# Side-chain swaps in a minibinder against an ABC transporter ATPase

The target is a protein from the Bacteroidota/Chlorobiota group annotated as an ABC transporter ATPase, and the sequence used here may be a single domain of it. Its binding site is formed mainly by helices and loops. The binder is an 80-residue miniprotein that faces this site with two helices.

Target sequence: MYVSYDKLDGKARCWIFITDKSIIEKKHLVSDCLKNLCQKWVSHGKDVISSFQLYKENFIILFAEDGISGCSIDSSSGLLRESLNQLKIDIEPNSKIGIFNGDNIEFKDRPTLIKLINNKKIRVQNKMINTTVKNKEEFDENWILEINKSWLINFIK

Starting binder sequence: NQAELEEELSSLEEERAKLRQDIREIREVLERLAENAGDAGVDPAFFREQERQLQVALQQLLHDLRETEALIAEVEAALQ

This is the structural model for those sequences.
């Protein structure tokens, strides 16, 4: 069951999907796919109270209330992938890290990013997308972090 | 078609190797954090948040690894 984002419980869990292509020009089509997915989302025979957020060029965030099984998330992510594939959009692996360069986000894998930080080409005060947020409250408060407040700091030096 | 599948398999195997290495390195950091828990010079809240973020990142990579392994199996079956 789709609800507006502001009506979600703060403990609603979230899942992050990174697209291979910008969603900006297809934003209304992507939103329609997500609304339809949320409207049809059922787990253990019960409607799932759910919503979504689109952030900049490449981020889709699904939100759902209640005790959802890992299998239910896998089923819904599969339907999302299929719907996006019809729009010629694929989902990237979770291993990509979004780093801000001004208002733009550049994606790098962890080993490449660590090398750039150690070589002083990226500062630890630089902002990044925090894909470790687990629920609506964390998404609202901590979606954007400095690298030095993230788990990446443990790999520097 | 055959050549495309073989190229896709090679790409997926490289991704699998990268994921396995990333997972190993995150597990090593988590182990060091657990060994250093309670050390006097450490802010416990910061340390706990780091551990929490690492656990989420680990689970995300484990999920990616499972998906990559499934795709490898599909491509291998198609190549038979």
């Amino acid at each position: 069951m789709y609800v507006s984002y502001d009506k979600l419980d703060g403990k609603a869990r979230c899942w992050i999907f990174i697209t291979d292509k910008s969603i900006i020009e297809k934003k209304h089509l992507v939103s329609d796919c997500l609304k339809n997915l949320c409207q049809k989302w059922v787990s253990h025979g019960k409607d799932v109270i759910s919503s979504f957020q689109l952030y900049k060029e490449n981020f889709i965030i699904l939100f759902a209330e209640d005790g959802i099984s890992g299998c239910s998330i896998d089923s819904s992510s599969g339907l999302l992938r299929e719907s996006l594939n019809q729009l010629k959009i694929d989902i990237e692996p979770n291993s990509k890290i979004g780093i801000f360069n001004g208002d733009n986000i550049e994606f790098k894998d962890r080993p490449t990013l660590i090398k750039l930080i150690n070589n002083k080409k990226i500062r630890v005060q630089n902002k990044m997308i925090n894909t470790t947020v687990k629920n609506k409250e964390e998404f609202d408060e901590n979606w954007i972090l400095e690298i030095n407040k993230s788990w990446l700091i443990n790999f520097i030096k | 078609n055959q050549a495309e599948l073989e190229e896709e398999l090679s790409s997926l195997e490289e991704e699998r190797a990268k994921l396995r290495q990333d997972i190993r390195e995150i597990r090593e950091v988590l182990e060091r954090l657990a060994e250093n828990a309670g050390d006097a010079g450490v802010d416990p809240a910061f340390f706990r948040e780091q551990e929490r973020q690492l656990q989420v990142a680990l689970q995300q990579l484990l999920h990616d690894l499972r998906e990559t392994e499934a795709l490898i199996a599909e491509v291998e079956a198609a190549l038979q």

All structures and binding effects described here are computed, and none is measured.

In the starting model, binder helix 1 runs past Arg110, Trp151, Asn154 and Phe155 of the target. Helix 2 stretches from the target's Lys149 and Trp151, across the loops bearing Thr132 and Asn94, to Arg81. Every swap is made in the binder, and each design is compared with the parent sequence, meaning the best one found up to that point.

## The Thr132 loop and the flanks of the site

There is reason to expect that V56M makes binding to the target weaker. Binder Val56, in helix 2, rests against target Thr132, and methionine does the same without finding another partner. The longer, more flexible side chain may cost more to hold still, though the contacts alone do not explain the decline. Valine stays.

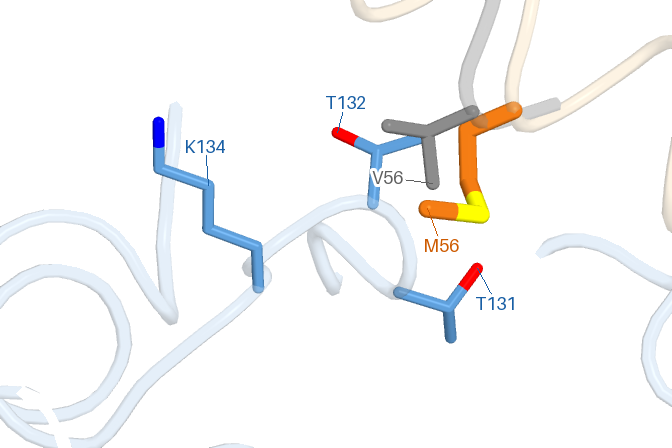
The V56M swap near target Thr131, Thr132 and Lys134, with the old side chain gray, the new one orange and target residues blue. Dashes in these pictures mark polar contacts in a single prediction; only those that persist from model to model count as bonds in the text.

Should R32Y and H63R be made together, recognition of the target is predicted to deteriorate sharply. In helix 1, Arg32 grazes target Asn154, while tyrosine finds no lasting partner. In helix 2, His63 only skims target Asn94, whereas arginine forms a salt bridge with target Asp74 and a hydrogen bond to target Ser77. Meanwhile binder Ile26 leaves Trp151, and binder Gln50 loses its bond to the Lys149 backbone. These losses may outweigh the new salt bridge, but neither swap can be blamed individually, and both are dropped.

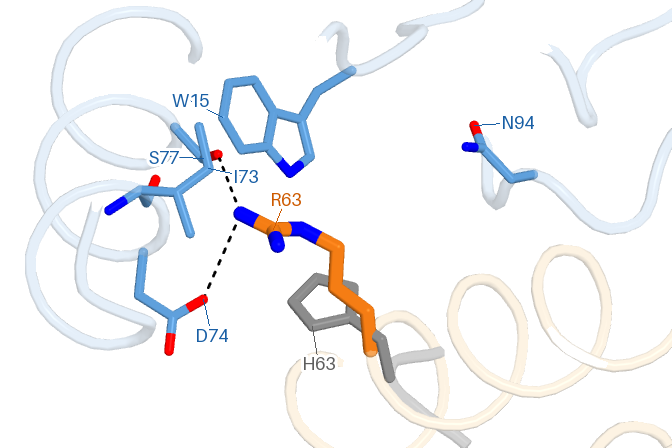
The H63R swap with target Trp15, Ile73, Asp74, Ser77 and Asn94.

## Helix 2 around Trp151

It is the pair F46Y and L54G that is being evaluated, and the result is a predicted looser binder than the parent sequence. Binder position 46 lies at the fringe, where phenylalanine brushes target Asn148 and Ile153 and tyrosine brushes only Ile153. Binder Leu54 covers target Trp151 and Phe155, but glycine hardly reaches even the tryptophan. Binder Leu33 and Gln50 settle against Asn154 and Trp151 respectively, although Gln50 lets go of the Lys149 backbone. Glycine removes hydrophobic surface and tends to destabilize helices, making it the likelier cause. Neither swap is kept.

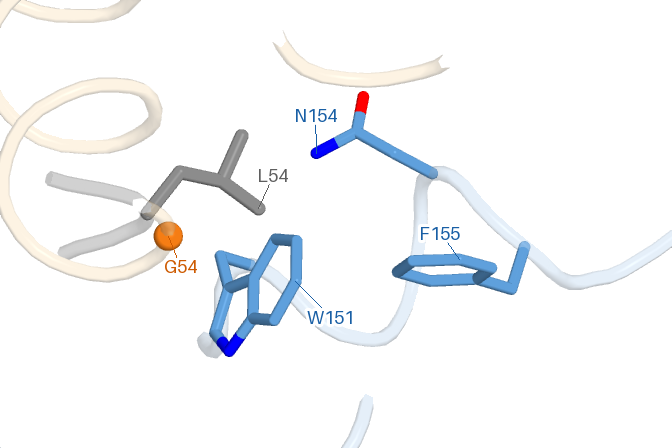
The L54G swap with target Trp151, Asn154 and Phe155.

There is reason to expect that Q53V weakens binding. Binder Gln53 lies against target Thr132, Ser150 and Trp151 while hydrogen bonding to the backbone of Lys149 and Trp151. Valine still meets Thr132 and Trp151 but has no polar group to make those bonds. Binder Gln50 also loses its Lys149 bond, and binder Glu49 comes close to the like charge of target Glu138. Fresh packing by binder Arg52 and Gln60 apparently cannot compensate, so glutamine stays.

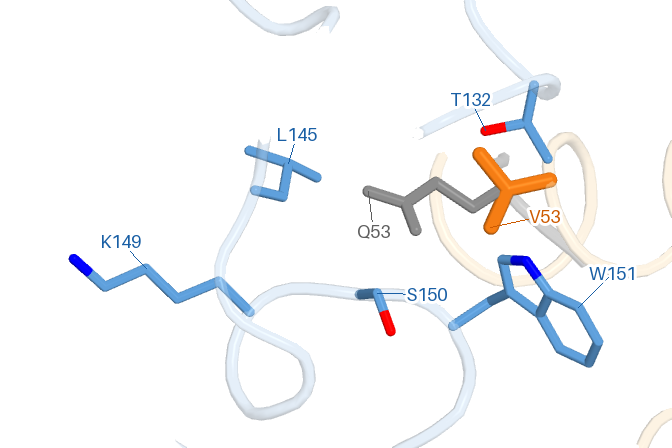
The Q53V swap with target Thr132, Leu145, Lys149, Ser150 and Trp151.

Should L61F be made, recognition of the target is expected to improve. Binder Leu61 touches target Ser95, and phenylalanine keeps that contact while extending to Trp151. The larger ring plausibly fills spare room and buries more of the tryptophan's aromatic surface. This design becomes the parent sequence.

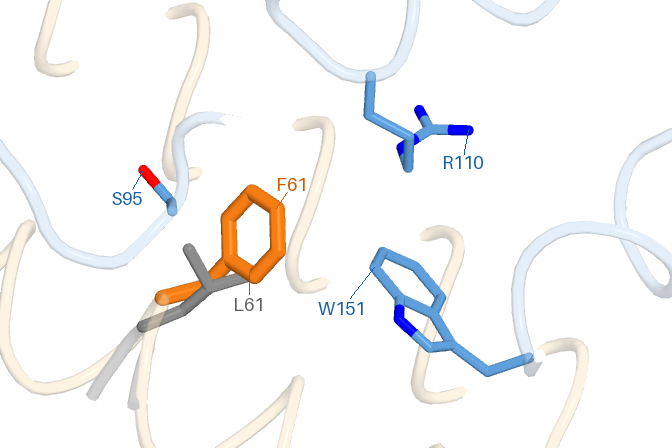
The L61F swap with target Ser95, Arg110 and Trp151.

It is Q53V together with F61T that is being evaluated, and the modelled binder is far looser than the parent sequence. Valine again forfeits the bonds to the target backbone, while the small, polar threonine leaves Trp151 and scarcely meets Ser95. Binder Ile26, Gln50 and Gln60 lose their holds on target Trp151, Lys149 and Thr131 respectively, and binder Arg52 approaches the like charge of Lys134. Stripping both polar and hydrophobic support from around Trp151 probably accounts for the size of the drop. Both swaps are discarded.

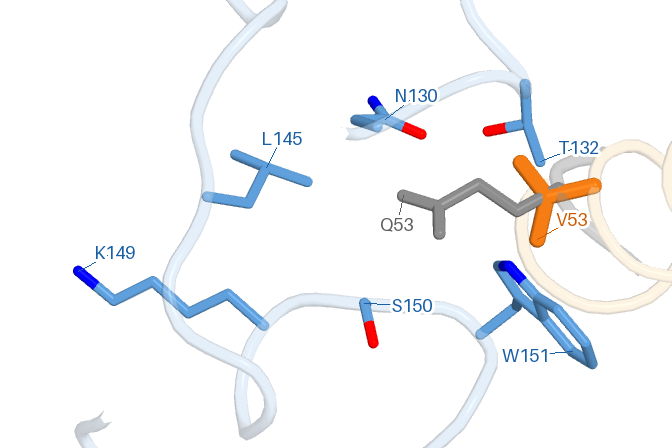
The Q53V swap with target Asn130, Thr132, Leu145, Lys149, Ser150 and Trp151.

There is reason to expect that L54I makes binding weaker. Isoleucine remains on target Trp151 but trades Phe155 for the polar Asn154, and binder Gln53 loses its bond to the Lys149 backbone. Leucine and isoleucine are the same size, so shape seems to matter: branching next to the backbone may suit this aromatic patch less well. Leucine stays.

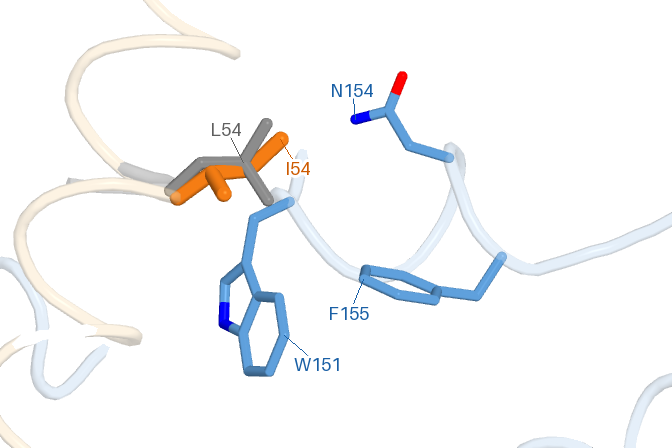
The L54I swap with target Trp151, Asn154 and Phe155.

Should L54F and Q60R be combined, recognition is predicted to deteriorate greatly. The binder adopts a different pose. Its Phe54 sits against target Cys33, Gln86 and Leu87, away from Trp151 and Phe155. Its Arg60 pairs with target Asp32, whereas glutamine lies against Asn94 and bonds to Thr131. The bulkier residues may not fit the original site, but their separate effects are unknown, and neither is kept.

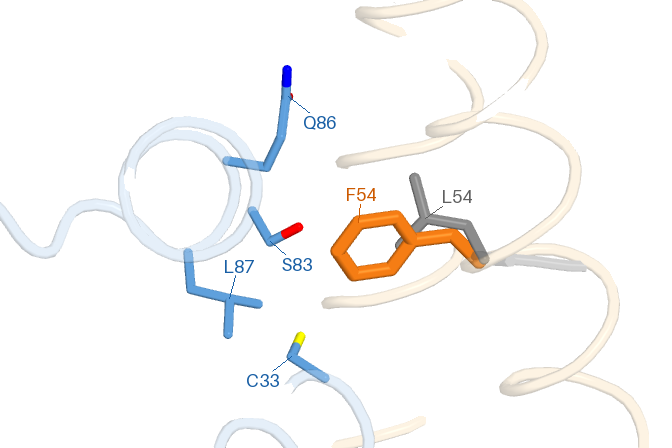
The L54F swap with target Cys33, Ser83, Gln86 and Leu87, showing the old binder laid onto the new pose.

## Helix 1 and Arg110

It is L19I that is being evaluated, and the binder is predicted to be about as tight as the parent sequence. Binder Leu19 has only a glancing contact with target Ser95, and isoleucine makes no persistent one. There seems to be little to lose at this edge position, and the parent sequence stands.

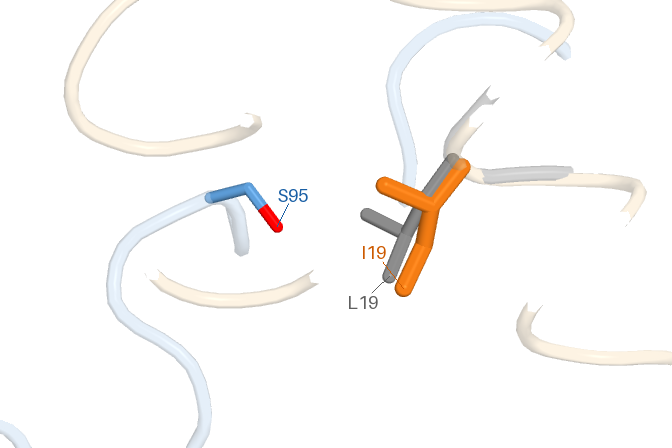
The L19I swap with target Ser95.

There is reason to expect that E25Y with H63N makes binding weaker. Binder Glu25 lies along target Arg110 and forms a salt bridge with it, while the uncharged tyrosine merely grazes Arg110 and Phe155. On helix 2, asparagine gives up the faint contacts of His63 with target Arg81 and Asn94. The salt bridge looks like the greater loss, although this design cannot separate the swaps. Both are dropped.

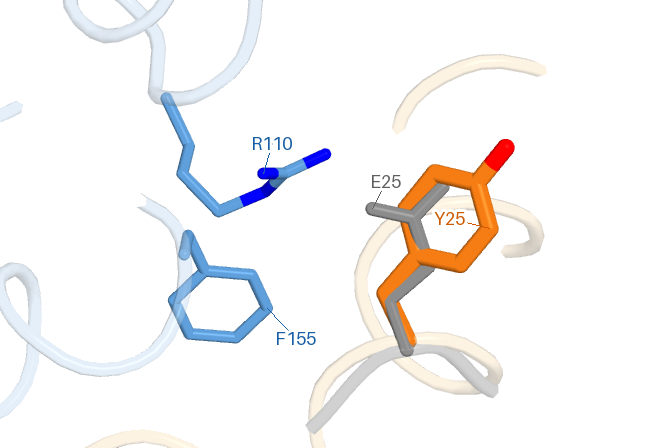
The E25Y swap, made alongside H63N, with target Arg110 and Phe155.

Should E25Y be made alone, recognition is again expected to deteriorate. Tyrosine now rests on target Phe155, and binder Asp22 moves against Arg110, but the salt bridge from position 25 is gone. This swap is therefore enough to lower the prediction, which suggests that charge pairing is worth more here than an aromatic contact. Glutamate stays.

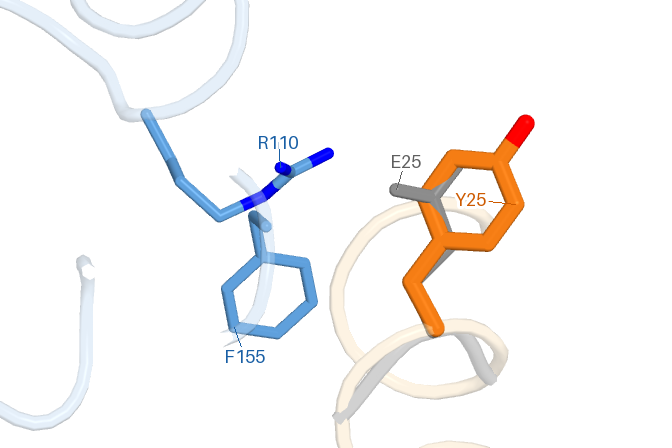
The single E25Y swap with target Arg110 and Phe155.

It is D22Y that is being evaluated, and the outcome is a much looser predicted binder than the parent sequence. Binder Asp22 forms a salt bridge with target Arg110 and touches Pro111. Tyrosine lies against both but offers no negative charge. The disturbance extends to helix 2, where Leu54 leaves target Phe155, Gln60 loses a bond to Thr131, and Asp64 loses its bond to the Ser95 backbone. The aspartate may help seat the whole binder, and it is retained.

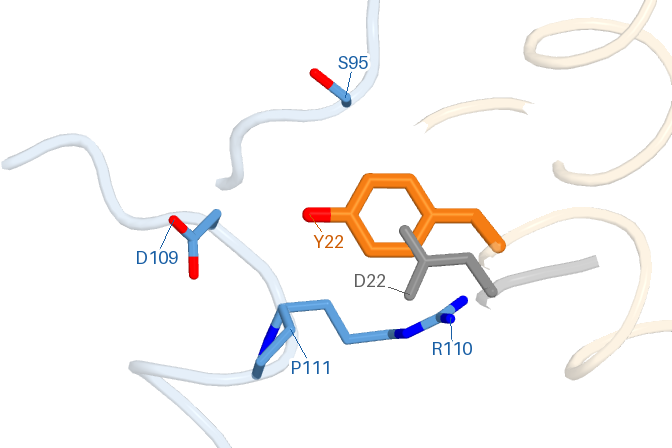
The D22Y swap with target Ser95, Asp109, Arg110 and Pro111.

## From Phe155 to the Asn94 loop

There is reason to expect that L54V with F61T weakens binding. Valine reaches target Trp151 but not Phe155, and threonine keeps only a slight contact with Ser95. Binder Ile26 also leaves Trp151, Glu25 lies less closely along Arg110, and Gln50 loses its Lys149 bond. Binder Arg52 again nears the positive Lys134. Both swaps shrink side chains that cover the target's aromatic patch, a plausible shared cause, and neither is carried forward.

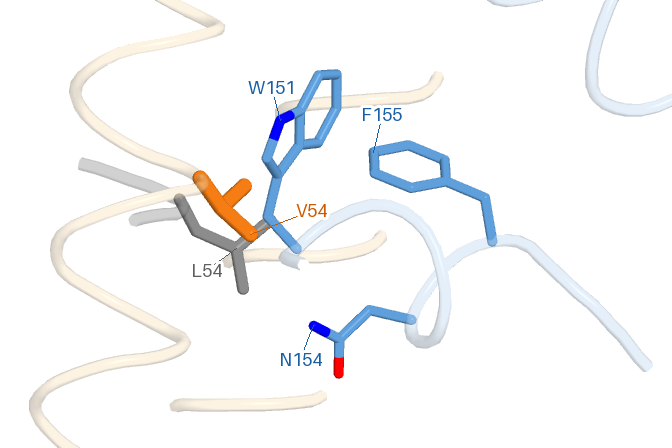
The L54V swap with target Trp151, Asn154 and Phe155.

Should Q50S be made, recognition is predicted to deteriorate. Binder Gln50, in helix 2, hydrogen bonds to target Asn154 and to the backbone of Lys149. Serine is also polar, yet it only brushes Asn154 and is apparently too short to make these bonds. Glutamine stays.

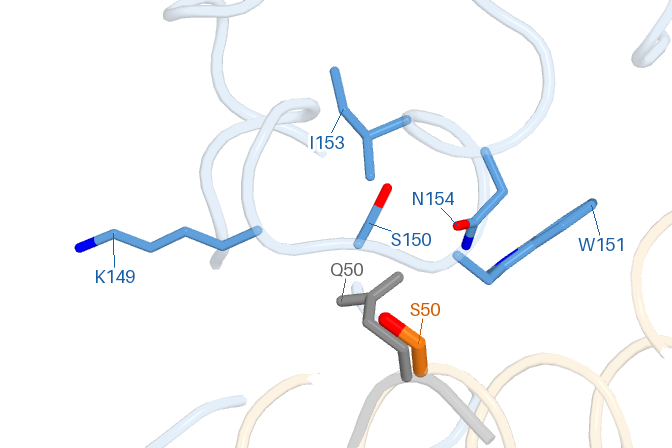
The Q50S swap with target Lys149, Ser150, Trp151, Ile153 and Asn154.

It is the pair V29A and Q60L that is being evaluated, and the result is a predicted tighter binder than the parent sequence. In helix 1, alanine keeps valine's contact with target Phe155 and releases Asn154. In helix 2, leucine gives up glutamine's hydrogen bonds to target Thr131 and nestles against both Thr131 and Asn94. Binder Val56, Phe61 and His63 gain contact with target Lys134, Arg110 and Ile73 respectively. The helices may be sitting more snugly, though the credit cannot be divided between the swaps. Both enter the parent sequence.

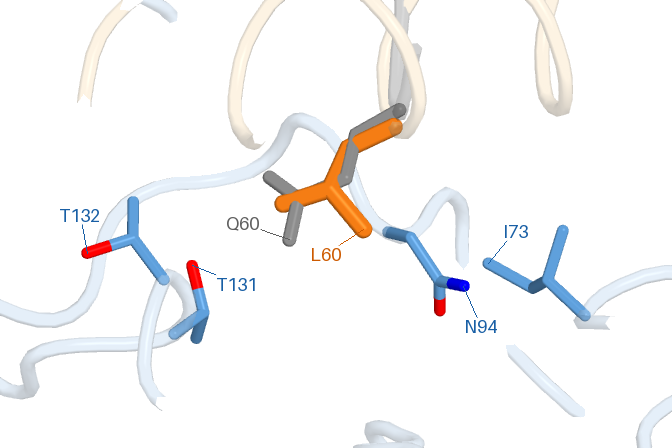
The Q60L swap with target Ile73, Asn94, Thr131 and Thr132.

## The rim near Arg110, Pro111 and Asp74

There is reason to expect that E25D makes binding neither appreciably stronger nor weaker. Aspartate is shorter than glutamate but still lies against target Arg110 and keeps the salt bridge. Set beside the tyrosine result, this suggests that charge matters more than exact length. The parent sequence keeps Glu25.

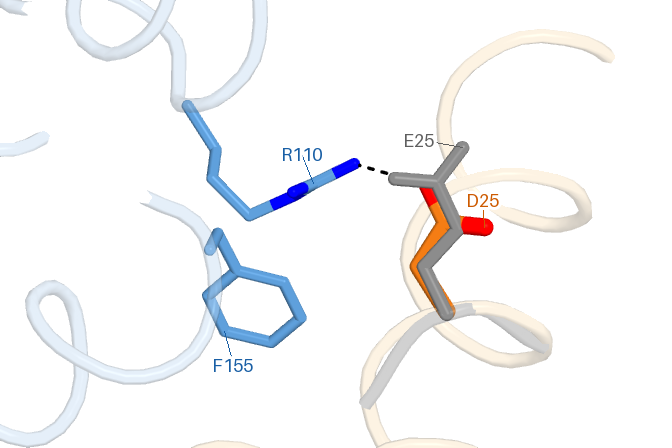
The E25D swap with target Arg110 and Phe155.

Should L33Y and H63E be made, recognition is expected to continue essentially unaltered. In helix 1, tyrosine turns leucine's light touch on target Asn154 into close contact and a hydrogen bond. His63, which in this parent sequence meets target Ile73 and bonds to Asp74, gives way to a glutamate bonded to Asn94. Binder Asp64 also gains a bond to Asn94. However, binder Arg32, Arg66 and Glu67 lose their polar links to target Asn154, Asp74 and Ser77 respectively. Gains and losses may cancel, and neither swap is adopted.

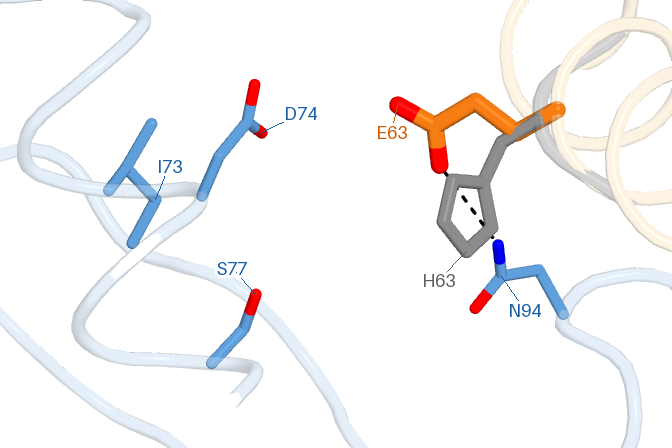
The H63E swap with target Ile73, Asp74, Ser77 and Asn94.

It is K18Q that is being evaluated, and the modelled binder is about as tight as the parent sequence. Lys18, in helix 1, has no lasting partner on the target, while glutamine reaches Pro111. Binder Asp22 loses its own contact with that proline, and Val56 parts from target Lys134. This looks like an even exchange, and lysine stays.

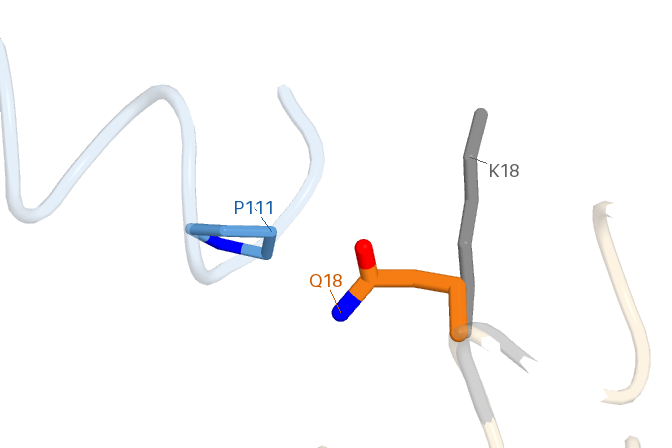
The K18Q swap with target Pro111.

There is reason to expect that K18Q with A40P leaves binding about the same. Glutamine again takes over target Pro111 from binder Asp22. Position 40 lies in a binder loop, where neither alanine nor proline engages the target. Binder Phe46 and Gln50 gain contact with target Ile153, while Glu67 loses its bond to Ser77. Proline seems tolerated away from the interface, but the pair is not adopted.

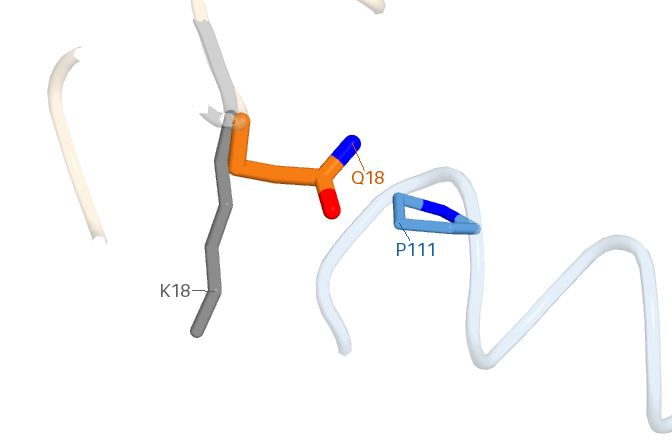
The K18Q swap, made alongside A40P, with target Pro111.

## What the target wants from a binder

The best design carries V29A, Q60L and L61F. It is predicted to bind more strongly than the starting sequence, and its interface is modelled with confidence.

Final binder sequence: NQAELEEELSSLEEERAKLRQDIREIREALERLAENAGDAGVDPAFFREQERQLQVALQLFLHDLRETEALIAEVEAALQ

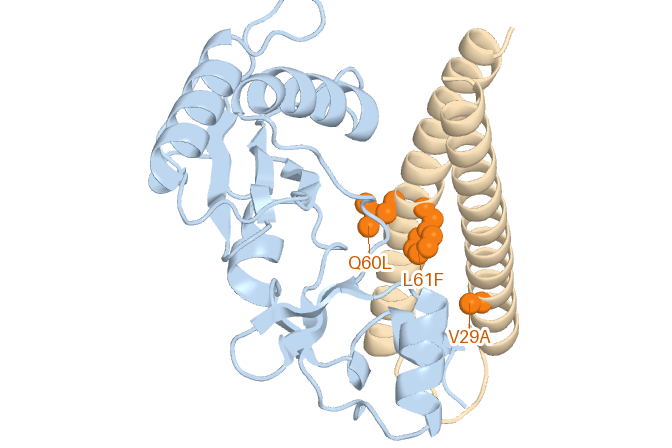
The whole final complex, with the target pale blue, the binder pale orange and the side chains that differ from the start as orange spheres.

The predictions favor close hydrophobic cover for target Trp151 and Phe155, supplied by binder Ile26, Ala29, Leu54, Ala57 and Phe61. Phenylalanine outperforms leucine at position 61, and leucine fares best among the residues tried at 54. Ala29 and Leu60 are favored as a pair, and valine is preferred to methionine at 56.

Beside this patch, the predictions favor glutamines at binder positions 50 and 53, long and polar enough to bond to the target backbone around Lys149. Target Arg110 calls for acidic partners: aspartate at 22, and either glutamate or aspartate at 25. Binder Arg52, Asp64, Arg66 and Glu67 complete the modelled interface through target Glu138, the Asn94 loop, Asp74 and Arg81 respectively, though none is tested by a swap. Positions 18, 19 and 40 appear tolerant of the changes tried.

The predictions argue against replacing the acids facing Arg110 with tyrosine, shortening Gln50 or Gln53, and shrinking the side chains that cover Trp151. They also give little reason to pursue a new contact at the rim if it disturbs that central patch.